# A nanobody against a Bacteroidota DUF4142 domain-containing protein

Target sequence: MKKMFIATSVVALLAVACDKDDENKVNNTDRDFVKLASISNNAEMMAGQLATTKATSPLVKAFGSHMVLEHNLAQSDLKTRGSEAGIAVSDTVDAEHKALMTYLNSLSGYSFDTAYMNSQVKDHQKTINFFQMEISGGQHQRIKSYANEYLPHIQQHFTRADSIRKAL

Starting nanobody, numbered sequentially along the chain: DVQLQESGGGLVQAGGSLRLSCAASGSLLSMIVVGWWRQAPGKEREFVARILLGGIIILADSVKGRFTISIDSAENTLALQMNRLKPEDTAVYYCFARFVKEYWGQGTQVTVSS

All structures and effects described here come from computation, and none has been checked by experiment.

## The loops around target D32 and M133

The first step is V33T/R50Q/R98I. In the starting nanobody, V33 grazes target D32 and M133, R50 rests against target N28 and forms a salt bridge with D32, and R98 hydrogen-bonds to target T29 while touching M133. Predicted binding is much weaker, with no reliable placement on the target. Removing both polar anchors is a plausible cause, though the replacements cannot be judged separately.

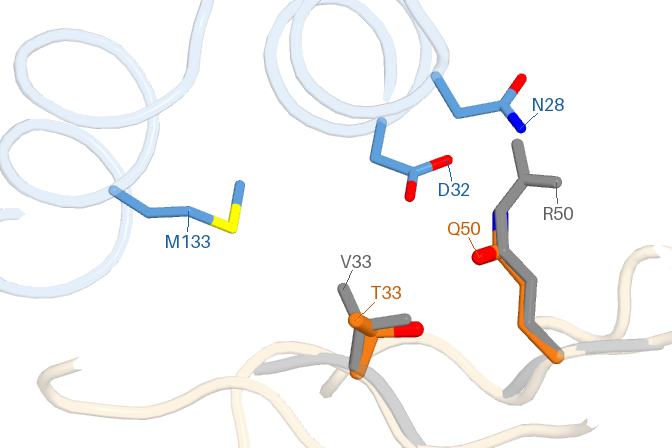
R50Q and V33T overlaid on the starting pose near target N28, D32 and M133, with old side chains gray, new ones orange and target residues blue. Throughout, dashed lines are the polar contacts of just the one model drawn; the text counts only contacts that most of the models share.

Next comes V33R/L52I/F99Y, again on the starting design. Besides V33, it changes binder L52, which lies against target D32 and L36, and binder F99, which meets target N129. The result is far weaker predicted binding and an uncertain pose. A long arginine may not fit where valine sat, but either other replacement could be responsible.

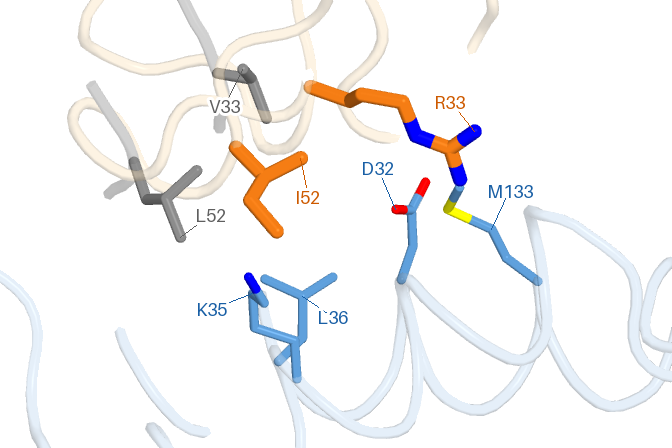
L52I and V33R with target D32, K35, L36 and M133.

## The end of CDR3

E102K reverses the charge of a binder residue that has no lasting contact with the target. Predicted binding is stronger, and this becomes the current lead. The lysine makes no lasting contact either, so contacts do not explain the gain; a longer-range electrostatic effect is one possibility.

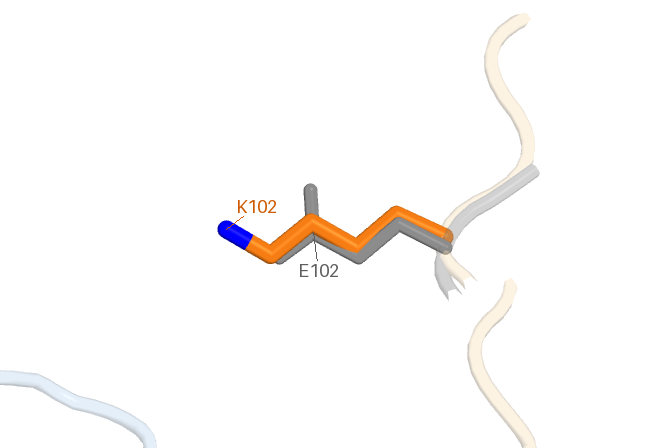
E102K, with no target residue near enough to show.

## CDR2 and neighboring CDR1

L52H replaces the binder leucine that, in the current lead, sits against target D32. Predicted binding drops sharply, and no dependable pose emerges. A flat, polar ring is probably a poor substitute for leucine's aliphatic shape on this helix.

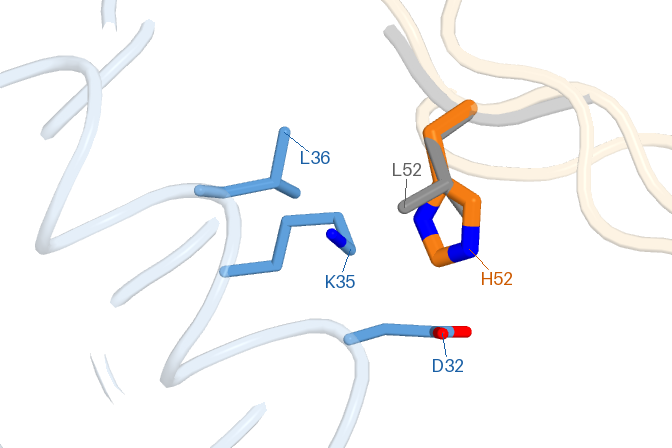
L52H overlaid on the lead's pose, beside target D32, K35 and L36.

R50H changes the binder arginine that touches target N28 and pairs with D32. Here predicted binding is much weaker, and the nanobody's position is unresolved. Histidine is shorter and mostly uncharged at neutral pH, so it likely cannot maintain the salt bridge.

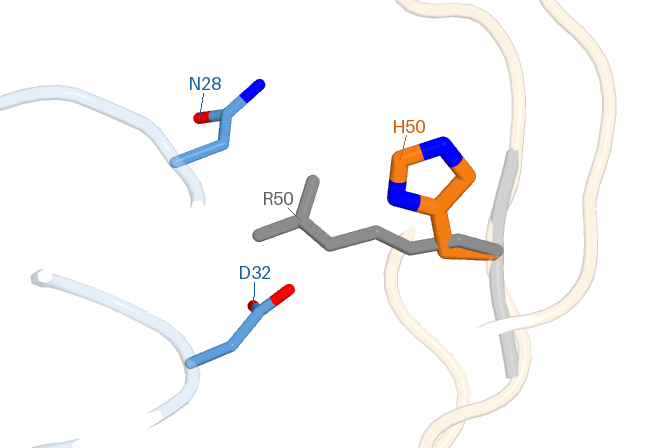
R50H overlaid on the lead's pose, beside target N28 and D32.

G54N adds a side chain where the binder only brushes target D94 and E96. Far weaker predicted binding follows, without a trustworthy pose. Such light contact does not explain the loss, but glycine may permit a CDR2 turn or a close approach that asparagine hinders.

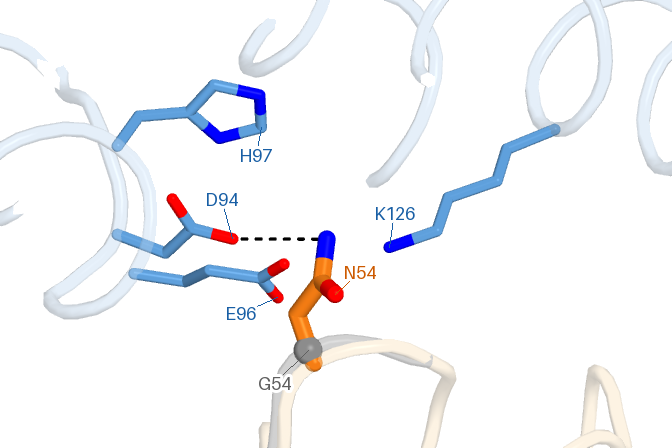
G54N with target D94, E96, H97 and K126.

I32L/L52F/G54N combines that replacement with changes to binder I32, which covers target N129, F130 and M133, and to L52, next to target D32. Predicted binding is again much weaker, and the complex is poorly defined. G54N alone does similar damage, so this says little about the other two.

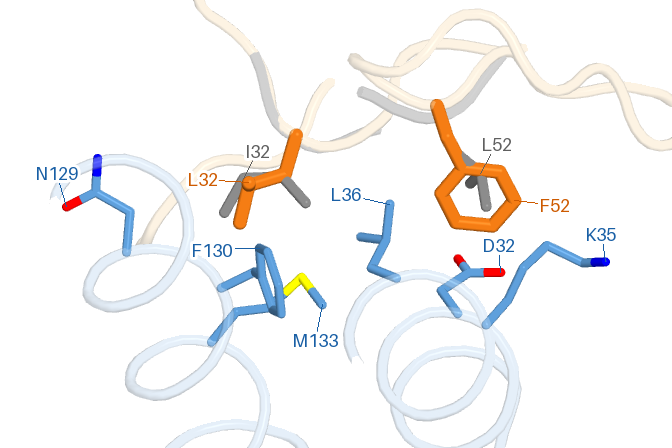
I32L and L52F overlaid on the lead's pose, with target D32, K35, L36, N129, F130 and M133.

## CDR1 and CDR3 at target T29 and N129–M133

L29S/I32N/R98Q makes two aliphatic positions polar and removes a charge. Binder L29 has no regular partner, I32 lies on target N129, F130 and M133, and R98 contacts target T29 and M133. The combination gives stronger predicted binding and takes over as the current lead.

Binder S29 stays clear of the target, N32 keeps F130 and M133 but releases N129, and Q98 preserves both the T29 hydrogen bond and the M133 contact. Elsewhere, binder V33 settles against target D32, L52 against K35, and V100 against Q132. The smaller side chains may let the loops seat better, although no single replacement can take the credit.

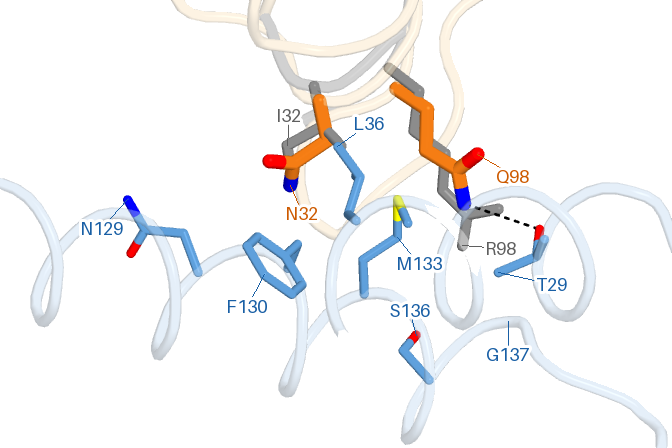
I32N and R98Q among target T29, L36, N129, F130, M133 and S136.

R50E/Q98W/V100S alters the binder's salt bridge to target D32, its hydrogen bond to T29 and its contact with Q132. Predicted binding becomes far weaker, with no convincing arrangement of the two proteins. Glutamate facing the target's aspartate would be repulsive, and the bulky tryptophan or smaller serine may add to the loss.

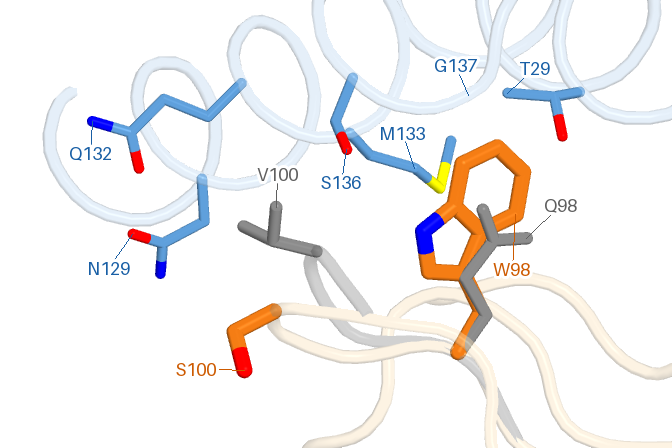
Q98W and V100S overlaid on the lead's pose, near target T29, N129, Q132 and M133.

F99L swaps the binder ring resting on target N129 for an aliphatic side chain. Predicted binding is essentially unchanged, and the current lead stays. Leucine still reaches N129, while binder L52 loses touch with target L36. The aromatic ring appears dispensable.

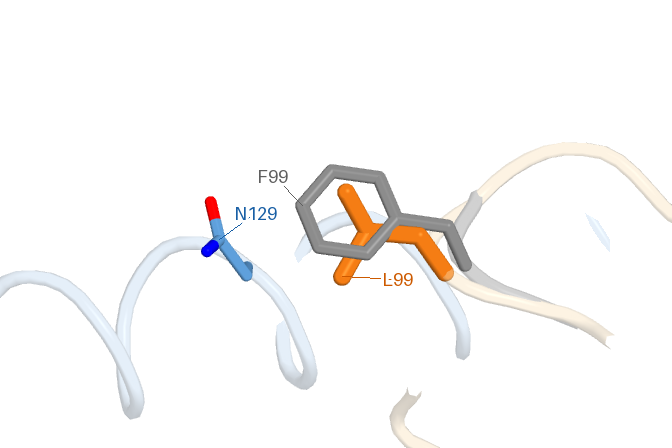
F99L beside target N129.

N32F puts a large ring at the binder position touching target F130 and M133. This makes predicted binding weaker. The phenylalanine keeps those partners and adds target L36 and N129, and binder V100 also reaches N129, but binder L53 separates from target K126. The extra bulk may shift CDR2, offsetting the added packing.

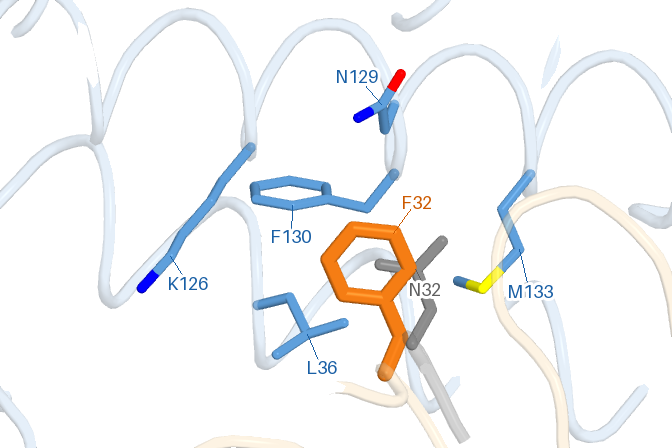
N32F among target L36, K126, N129, F130 and M133.

V33I/F99A/V100F changes the binder residues lying against target D32, N129 and Q132, respectively. Predicted binding is much weaker. Binder I33 contacts target M133 instead of D32, A99 only skims N129 and M133, and F100 remains on Q132. Enlarging the valines may disturb the fit, though the alanine could also contribute.

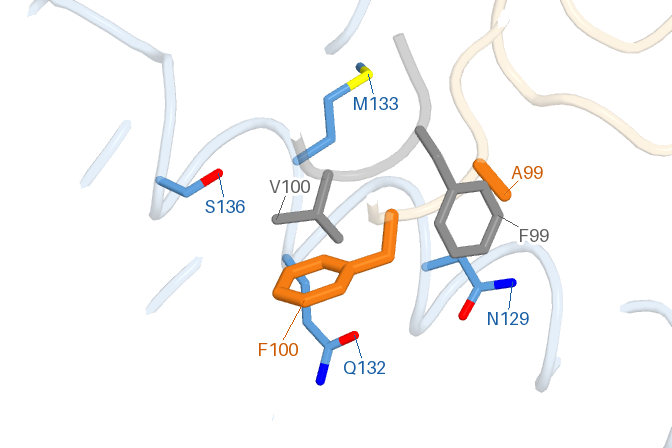
V100F and F99A with target N129, Q132, M133 and S136.

## The contact with target N28 and D32

R50I places a hydrophobic side chain where the binder's arginine meets target N28 and D32. The outcome is far weaker predicted binding, with no clear docking position. Isoleucine cannot pair with the aspartate. Together with R50H, this suggests that the site needs arginine's charge and reach.

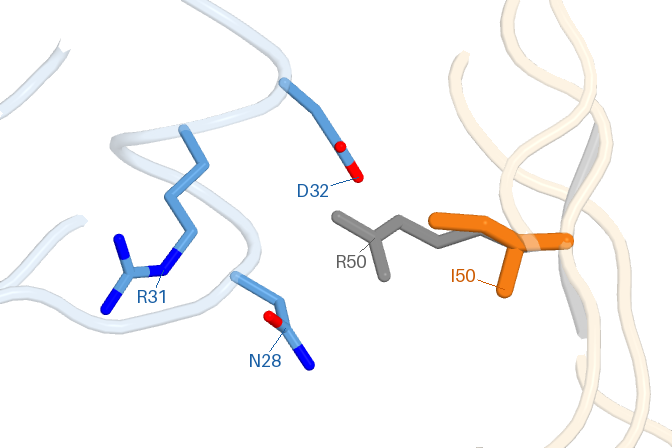
R50I overlaid on the lead's pose, near target N28, R31 and D32.

## The center of CDR3

Q98L removes the binder amide that hydrogen-bonds to target T29 and lies against M133. Predicted binding weakens. Leucine retains the M133 contact but loses the hydrogen bond, which suggests that packing alone is not enough here.

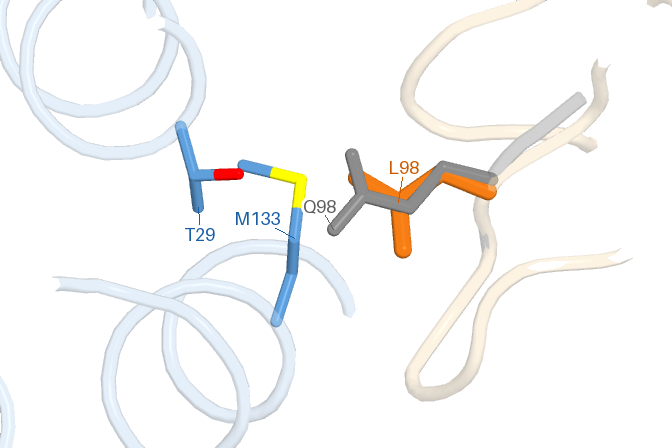
Q98L with target T29 and M133.

Q98E/F99E/K102D makes CDR3 acidic. Beforehand, binder Q98 contacts target T29 and M133, F99 meets N129, and K102 just grazes T29. Much weaker predicted binding results, and the pose is indeterminate. Carboxylates are costly to bury and may be repelled by target D32, an idea consistent with the gain from E102K but not isolated here.

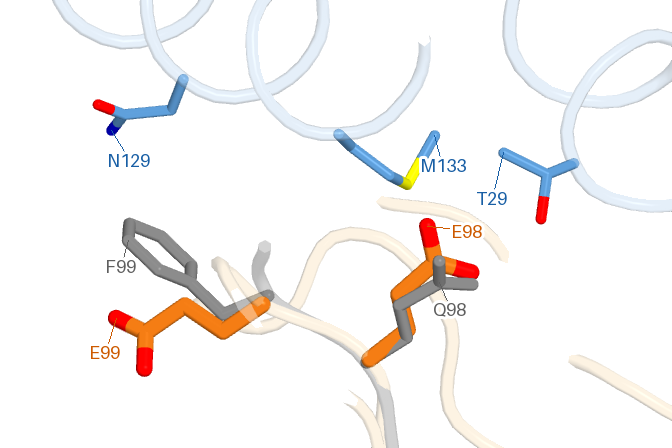
Q98E and F99E overlaid on the lead's pose, with target T29, N129 and M133.

F99T puts a small polar residue in place of the binder ring on target N129. Predicted binding is stronger, making this the current lead. Threonine gives up N129 and only lightly touches target M133, so new contacts do not account for the improvement. Its branched shape may suit the loop's conformation in a way that leucine's does not.

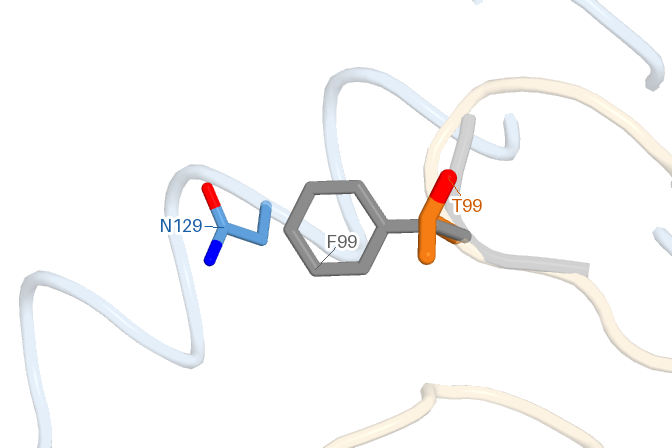
F99T beside target N129.

Q98N shortens the binder side chain that bonds to target T29 and touches M133. Predicted binding holds about level, so Q98 is retained. Asparagine keeps both interactions, and binder V100 gains a backbone hydrogen bond with target S136. Either amide seems able to serve T29.

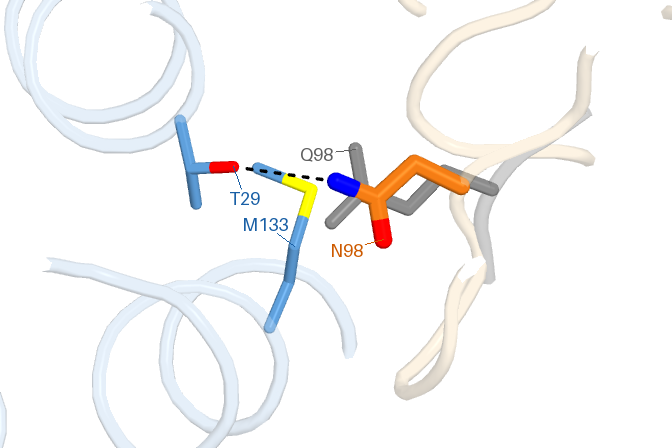
Q98N with target T29 and M133.

## The resulting interface

The best design carries L29S/I32N/R98Q/F99T/E102K. Its modelled interface is well defined, and its predicted binding is much stronger than that of the starting nanobody.

Final sequence: DVQLQESGGGLVQAGGSLRLSCAASGSLSSMNVVGWWRQAPGKEREFVARILLGGIIILADSVKGRFTISIDSAENTLALQMNRLKPEDTAVYYCFAQTVKKYWGQGTQVTVSS

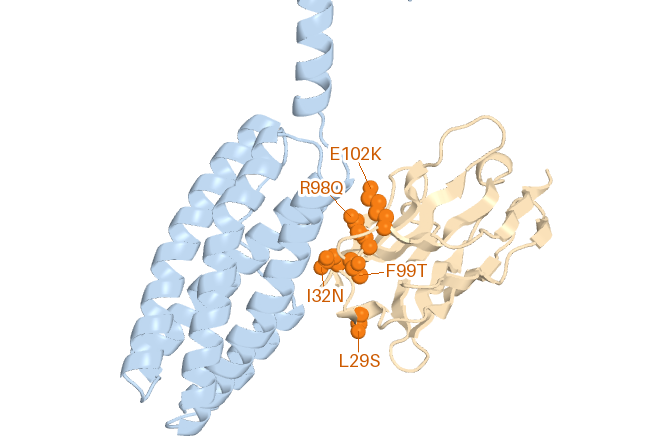
The final complex, with the target pale blue, the binder pale orange and side chains that differ from the start as orange spheres.

On this largely helical site, the predictions favor two polar anchors. One is arginine at binder position 50, paired with target D32 and resting on N28. The other is glutamine or asparagine at position 98, hydrogen-bonded to target T29 and lying against M133.

Around these, the favored design uses aliphatic packing: binder L52 on target D32, K35 and L36, L53 on K126 and F130, I56 on K35 and I39, V33 on D32, and V100 on Q132. Of these, only L52 is probed alone, and L53 and I56 are never varied. Against target F130 and M133, asparagine at binder position 32 does better than phenylalanine. The predictions also prefer glycine at 54, threonine at 99 and lysine at 102.

They argue against giving up the salt bridge or the T29 hydrogen bond, placing histidine at binder position 52 or asparagine at 54, enlarging position 32 to gain contacts, and, less certainly, making CDR3 acidic.